# Side-chain swaps in a minibinder against a methyltransferase DNA-binding domain

The target is a methylated-DNA-[protein]-cysteine S-methyltransferase DNA binding domain-containing protein from the Terrabacteria group.

Target: MDLIGGQRQGRESRIPGIIERIRSIPRGCVQTYGGIDPEAPRLVGRVLATTHLGLPWHRVVRADGTIPKGVVQRRLLAKEGVPMHGDRVDLDRARAQDPRRPRQTPTHA

Starting binder: MEEEIREMVREFVRQSGDVSRGFVYQLAKSLSQEFAEREGVAPEEIFKRIYRITEETVEEYKASQ

Predicted complex (target, then binder):
């Protein structure tokens, strides 16, 4: 079997978390497909294509910062002040903190 | 407004290839936010019109393929 997929009925259980993570991307920030769900980045794209929830789809970009939905996506990002470098999002500056991972605050005491 | 929306929708589908119902809805929501701000109205006041324009433009694109 060439296609060892984790596509089982558990795939649908990932969807609420994917939606929540997309919804949580702040205005002016972006996240990558793999940043939203490292185990199922294609499912992230499918959720965006099939949901009727009005998600901030424009804040989801590719891992190299390229913009999958072209000039309309870029326009929406630019309106939010998302840092850009040419055709690509400047991920170093624009990437949202992962809301599913608590921030590790170093202990300085 | 209407022709600018059609042009933006044409560019969206040309560059993304995405004609899915989910993206038609989401694109229309995004365009409603942008154009409502420019028009000084609430997005829901123009959403129905923008959604119809978006759907029509996507259907025209699909028929031309």
């Amino acid at each position: 079997m060439d296609l060892i997929g984790g596509q089982r009925q558990g795939r649908e259980s990932r969807i609420p978390g994917i939606i929540e993570r997309i919804r949580s991307i702040p205005r002016g920030c972006v996240q990558t497909y793999g940043g939203i769900d490292p185990e199922a980045p294609r499912l992230v794209g499918r959720v965006l294509a099939t949901t009727h929830l009005g998600l901030p789809w424009h804040r989801v970009v590719r891992a190299d910062g390229t913009i999958p939905k072209g000039v309309v996506q870029r326009r929406l990002l630019a309106k939010e002040g998302v840092p850009m470098h040419g055709d690509r999002v400047d991920l170093d500056r624009a990437r949202a903190q992962d809301p599913r991972r608590p921030r590790q605050t170093p202990t300085h005491a | 407004m209407e022709e600018e929306i059609r042009e933006m929708v044409r560019e969206f589908v040309r560059q993304s290839g995405d004609v899915s119902r989910g993206f038609v809805y989401q694109l229309a929501k995004s365009l409603s936010q942008e154009f409502a701000e420019r028009e000084g109205v609430a997005p829901e006041e123009i959403f129905k019109r923008i959604y119809r324009i978006t759907e029509e433009t996507v259907e025209e694109y699909k028929a031309s393929q």

All structures and binding outcomes here are computed predictions, and experiments could disagree.

## Around the target's Ala49 and Trp57

Round 1 swaps glycine 22 to threonine and phenylalanine 23 to isoleucine in the binder's second helix. Gly22 shares a backbone hydrogen bond with target Ala49, while Phe23 lies against target Leu48, Ala49, Trp57 and Lys69. The variant is predicted to associate far less readily than the starting binder, which remains the working design. No reliable pose emerges. Two β-branched side chains may crowd this close approach or weaken the helix.

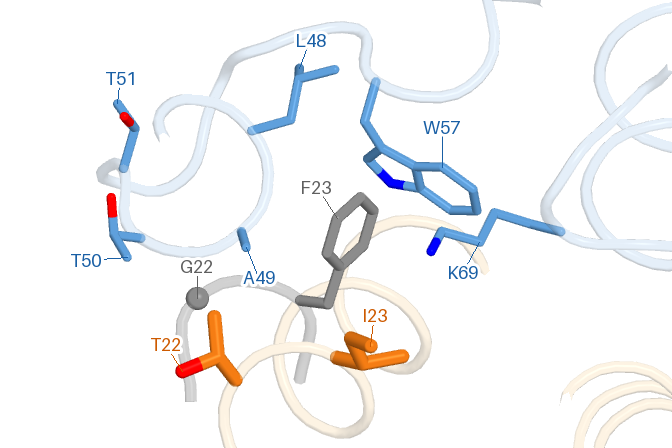
Binder Gly22 to threonine and Phe23 to isoleucine, old side chains gray and new orange, with target residues including Ala49 and Trp57 in blue. Only one of the repeated predictions is pictured each time, with dashes for its possible hydrogen bonds; a bond that most other predictions lack is treated as absent in the text.

Round 2 changes glycine 22 to leucine, beside target Ala49, and glutamate 34 to tyrosine, replacing a salt-bridge partner of target Arg75. Predicted affinity trails the working design's by a wide margin. The binder cannot be placed with confidence, and either the added bulk or the lost charge could be responsible.

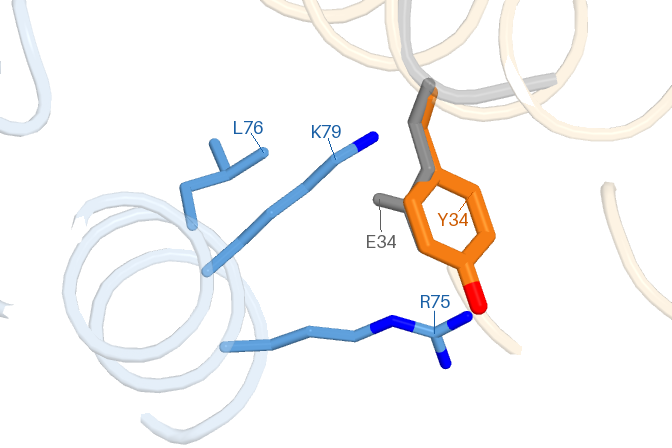
Binder Glu34 to tyrosine, overlaid on the earlier pose near target Arg75, Leu76 and Lys79.

Round 3 takes leucine 27 to tyrosine and glutamate 37 to glutamine. Leu27 touches target Trp57, and Glu37 pairs with target Lys79. Against the target, this form is expected to perform far worse than the working design. Its contacts are uncertain, but tyrosine may be too large here, and glutamine cannot form a salt bridge.

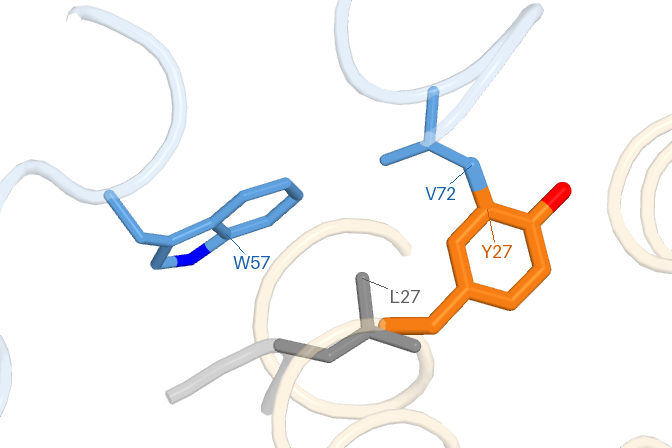
Binder Leu27 to tyrosine beside target Trp57 and Val72.

Round 4 combines glycine 22 to aspartate with glutamate 37 to asparagine, at the contacts with target Ala49 and Lys79. The modelled variant associates much less readily and has no dependable pose. A carboxylate pressed toward the target's backbone is plausibly costly, though the lost salt bridge may also matter.

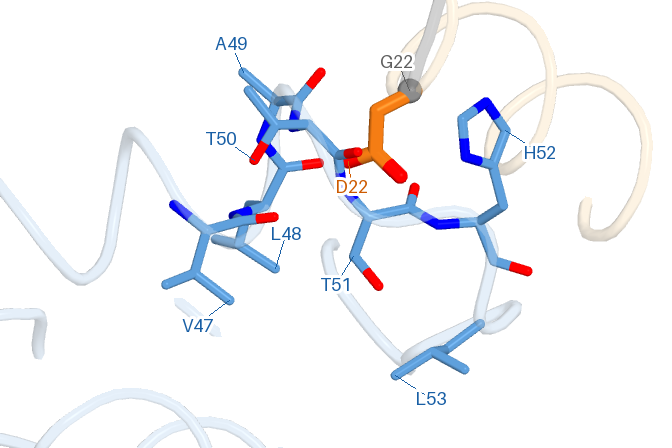
Binder Gly22 to aspartate, overlaid on the earlier pose near target Leu48, Ala49 and Thr50.

## Along the target's Lys69 to Arg75 stretch

Round 5 swaps phenylalanine 12 to alanine and arginine 21 to phenylalanine. From the first helix, Phe12 reaches target Trp57, Lys69 and Val72, whereas Arg21 only grazes target Ala49 and His52. Computed affinity falls far below the working design's. With no trustworthy pose, a cavity left by the Phe12 ring is only a likely explanation.

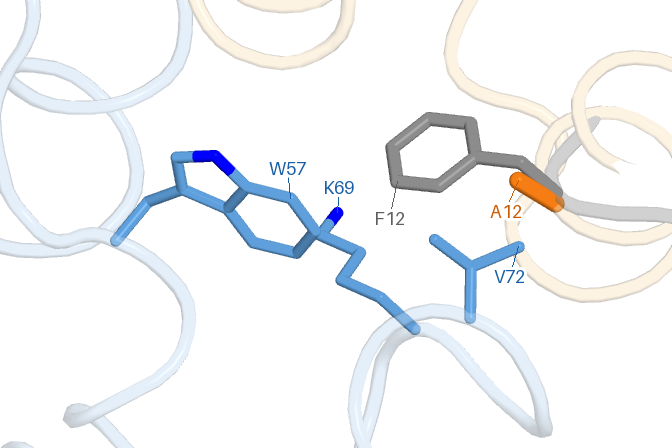
Binder Phe12 to alanine, overlaid on the earlier pose near target Trp57, Lys69 and Val72.

Round 6 changes glutamate 11 to glutamine and arginine 38 to aspartate. Glu11 rests against target Val71, and Arg38 sits near the similarly charged target Arg75. This form is predicted to perform worse. Removing a repulsion might have helped, and the uncertain pose leaves the decline unexplained.

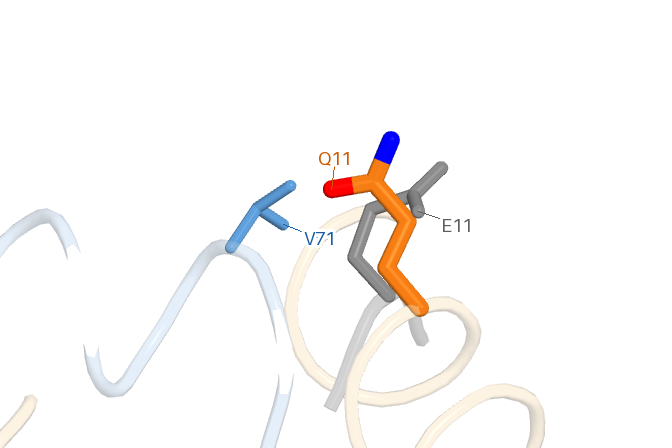
Binder Glu11 to glutamine beside target Val71.

## The binder's loop and the start of its second helix

Round 7 takes aspartate 18 to valine and glutamine 26 to isoleucine. Asp18, in the loop, forms a salt bridge with target Lys69. Gln26 hydrogen-bonds to the backbone of target Leu48 and Leu55 and also contacts target Trp57. The variant is predicted to associate far less readily. Its placement is unresolved, but neither hydrocarbon side chain can replace those polar bonds, which probably contributes.

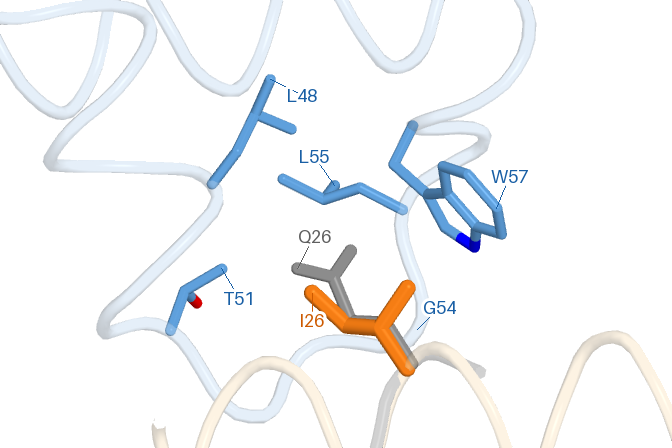
Binder Gln26 to isoleucine, overlaid on the earlier pose near target Leu48, Leu55 and Trp57.

Round 8 pairs aspartate 18 to glutamine with glycine 22 to threonine, opposite target Lys69 and Ala49 respectively. Expected affinity lags far behind the working design's, with no credible pose. Lost charge pairing, crowding at position 22, or both could account for it.

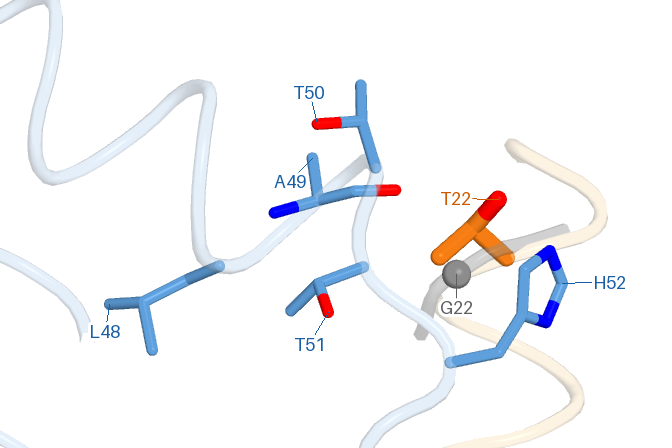
Binder Gly22 to threonine near target Leu48, Ala49 and His52.

Round 9 swaps glycine 22 to methionine and glutamine 26 to isoleucine, replacing two residues that hydrogen-bond to the target's backbone. In the prediction, this form performs far worse and finds no clear placement. Extra hydrophobic surface seems a poor substitute for a snug polar fit.

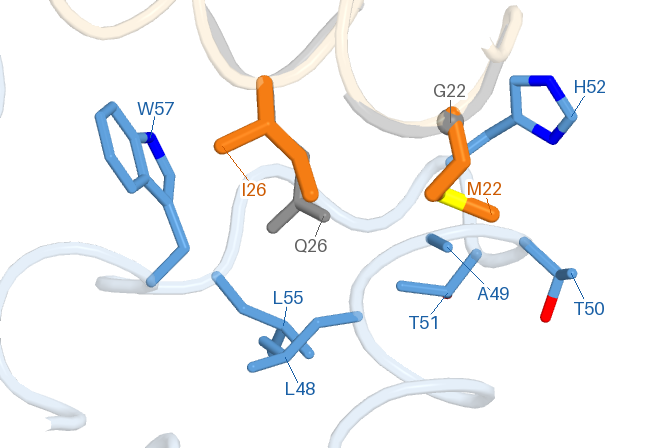
Binder Gly22 to methionine and Gln26 to isoleucine, overlaid on the earlier pose near target Ala49, Leu55 and Trp57.

## The loop's flanks and the hydrophobic center

Round 10 changes glutamine 15 to aspartate and serine 20 to arginine. Gln15 touches target Gly70 and bonds to the backbone of target Val71, while Ser20 bonds to that of target Ala49. The variant is predicted to associate more readily and becomes the working design.

Asp15 keeps both contacts, and Arg20 leans on target Ala49, near the positive target Lys69. Binder Glu4, Met8 and Glu34 lose their contacts with target Arg75. Aspartate may accept the backbone hydrogen bond more strongly, but the contacts do not clearly explain the gain.

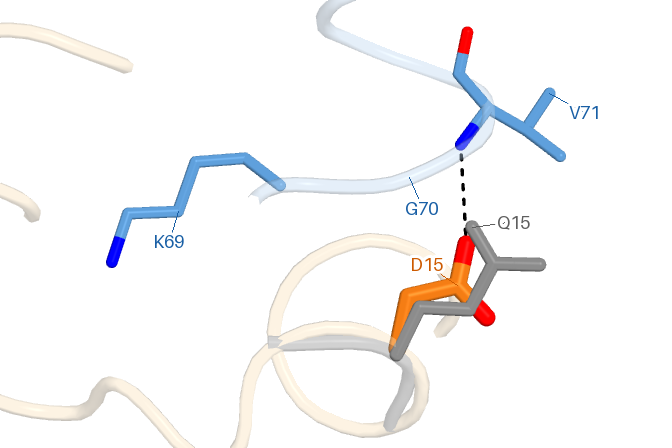
Binder Gln15 to aspartate beside target Lys69, Gly70 and Val71.

Round 11 takes phenylalanine 12 to glutamate and serine 30 to methionine. Both meet target Trp57, Phe12 through packing and Ser30 through a hydrogen bond. Predicted affinity drops far below the working design's, and the pose becomes unreliable. Burying a charge and giving up the serine hydroxyl are both plausible costs.

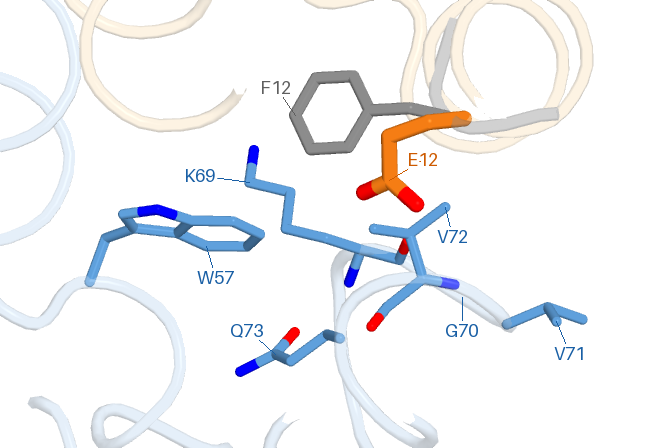
Binder Phe12 to glutamate, overlaid on the earlier pose near target Trp57, Lys69 and Val72.

Round 12 makes one swap, arginine 21 to serine, where the arginine just brushes target Ala49 and His52. This form is expected to perform better, and it carries forward. Ser21 hydrogen-bonds to target His52, although binder Phe12 slips off target Val72. A short polar side chain apparently suits this edge better than a long cation.

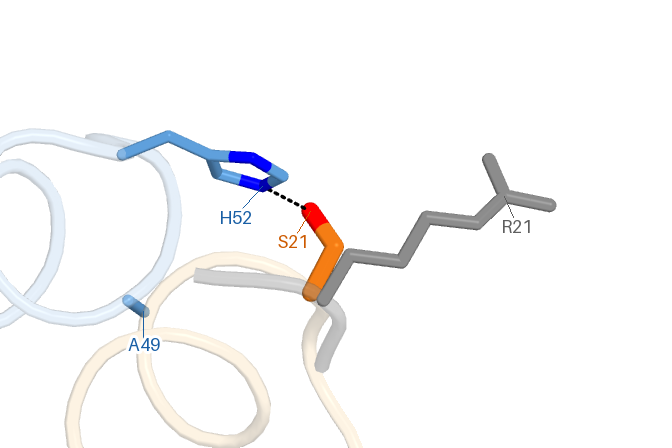
Binder Arg21 to serine near target Ala49 and His52.

Round 13 swaps isoleucine 5 to valine and phenylalanine 23 to methionine. Ile5 has no lasting target contact, while Phe23 sits among target Leu48, Ala49, Trp57 and Lys69. The modelled variant associates more readily, so both swaps stay.

Met23 contacts the same residues, meeting Ala49 through a backbone hydrogen bond, and binder Phe12 regains target Val72. Flexible, unbranched methionine may fit better than a ring or round 1's isoleucine. Val5 stays off the interface but could contribute indirectly.

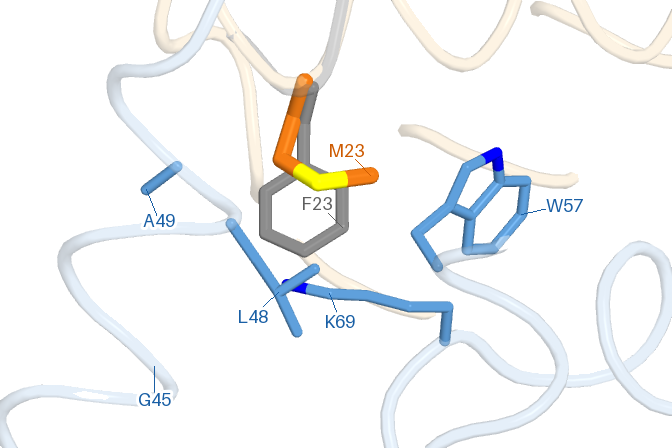
Binder Phe23 to methionine among target Leu48, Ala49, Trp57 and Lys69.

Round 14 changes arginine 20 to isoleucine and, in the binder's third helix, tyrosine 51 to glutamine. Arg20 lies on target Ala49 near Lys69, and Tyr51 skims target His52. Computed affinity trails the working design's badly. Ile20 still touches target Ala49, while Gln51 has no stable target contact. So small a change explains little, though the binder's own fold may suffer.

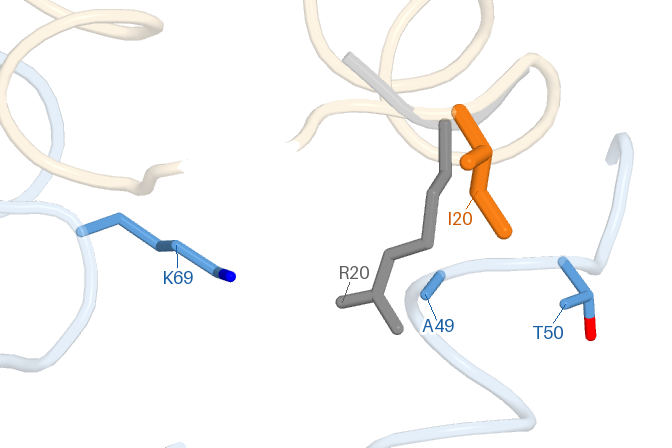
Binder Arg20 to isoleucine near target Ala49, Thr50 and Lys69.

## The target's loops at Gly54 and Gly70

Round 15 takes valine 19 to threonine and glutamine 26 to asparagine. Val19 makes no persistent target contact. Gln26 now bonds to the backbone of target Leu48, Thr51 and Leu55 and contacts target Trp57. The variant is predicted to associate more readily and becomes the working design.

Asn26 trades the Thr51 bond for one to target Gly54 and keeps the other hydrogen bonds. The shorter amide may match this loop better, although Thr19, still off the interface, could also help.

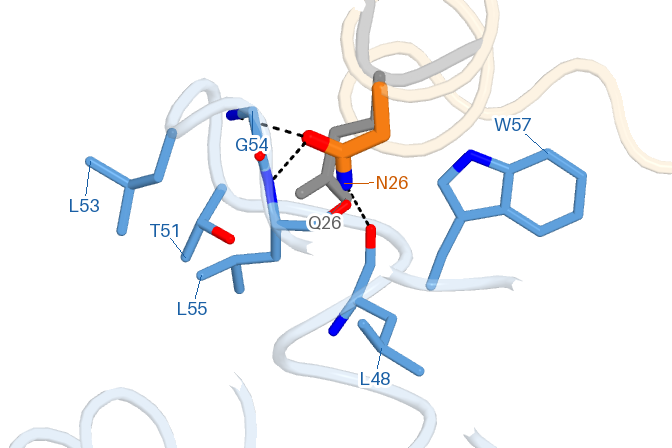
Binder Gln26 to asparagine beside target Leu48, Gly54, Leu55 and Trp57.

Round 16 returns aspartate 15 to glutamine and arginine 20 to serine. Asp15 contacts target Gly70 and Val71, and Arg20 touches target Ala49. Predicted affinity roughly equals that of the working design, which is retained. Gln15 keeps the backbone bond and adds packing against target Val71, while Ser20 still meets target Ala49. Round 10's pair seems to matter little in this background.

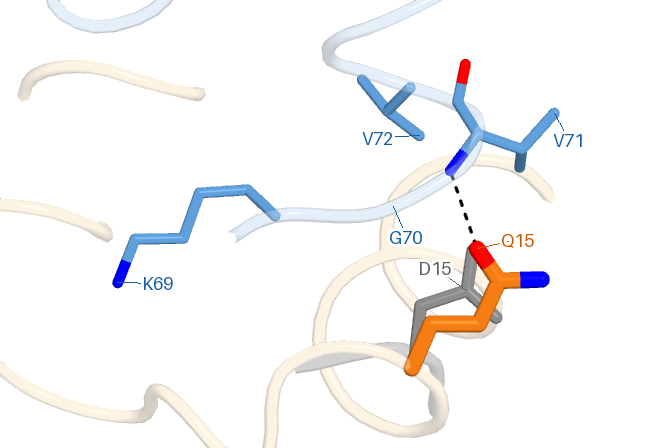
Binder Asp15 to glutamine beside target Gly70 and Val71.

Round 17 combines aspartate 15 to glutamine with serine 21 to arginine. Asp15 sits as before, and Ser21 by now only grazes target Ala49 and His52. This form is expected to perform worse. Gln15 repeats its round 16 contacts, and Arg21 gains nothing firm. Round 12 makes arginine the likelier cause, though the contacts show no clear reason.

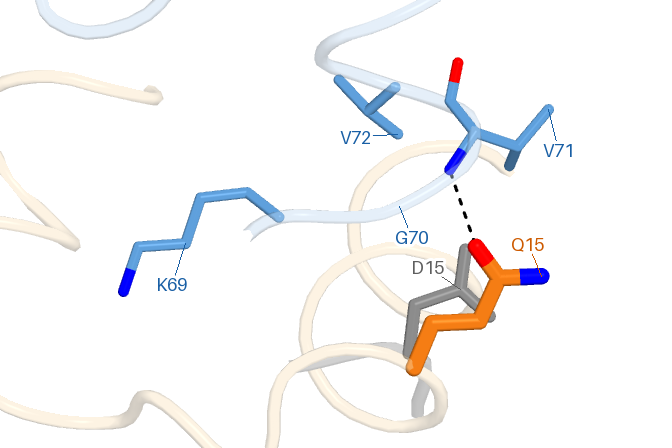
Binder Asp15 to glutamine with target Lys69 through Val72.

Round 18 swaps lysine 29 to serine and glutamine 33 to glutamate in the second helix. Lys29 touches target Gly54, and Gln33 has no regular target partner. The variant is predicted to associate about as readily, and neither swap is kept. Ser29 still reaches target Gly54 and Glu33 stays clear, suggesting that these positions are tolerant.

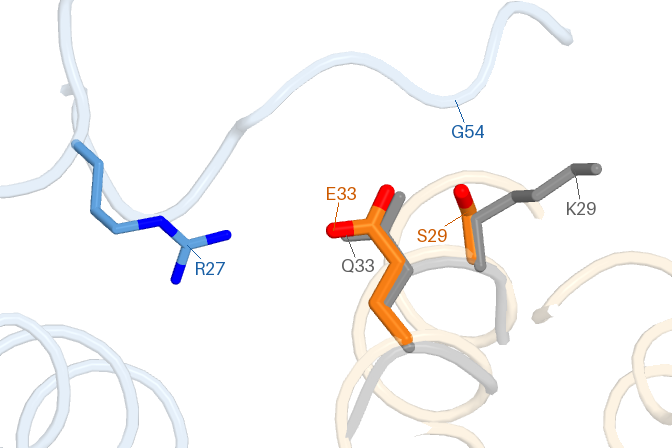
Binder Lys29 to serine and Gln33 to glutamate, with target Arg27 and Gly54.

## The whole interface

The best design comes from round 15 and carries Val5, Asp15, Thr19, Arg20, Ser21, Met23 and Asn26. It is predicted to bind far better than the start, with a confidently modelled interface.

Final binder: MEEEVREMVREFVRDSGDTRSGMVYNLAKSLSQEFAEREGVAPEEIFKRIYRITEETVEEYKASQ

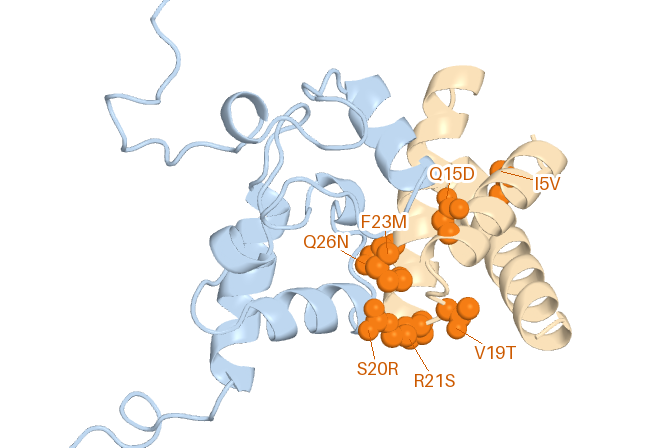
The final complex, target pale blue and binder pale orange, with side chains that differ from the start as orange spheres.

The predictions favor a hydrophobic cluster of binder Phe12, Met23 and Leu27 around target Trp57, with a hydrogen bond from binder Ser30. Next to it, they favor glycine at binder position 22 against target Ala49, an amide at 26 for the target's exposed backbone, and serine over arginine at 21, the only swap tested alone. At the edges, binder Asp18 pairs with target Lys69, binder Glu34 and Glu37 pair with target Lys79, and either aspartate or glutamine at 15 bonds to target Val71.

The predictions disfavor binders that add a side chain at 22, put isoleucine at 23 or 26 or tyrosine at 27, remove the ring at 12, or neutralize 18 or 37. They also disfavor Ile20 with Gln51, and Gln11 with Asp38. All these warnings come from paired swaps, so each residue's share remains an inference.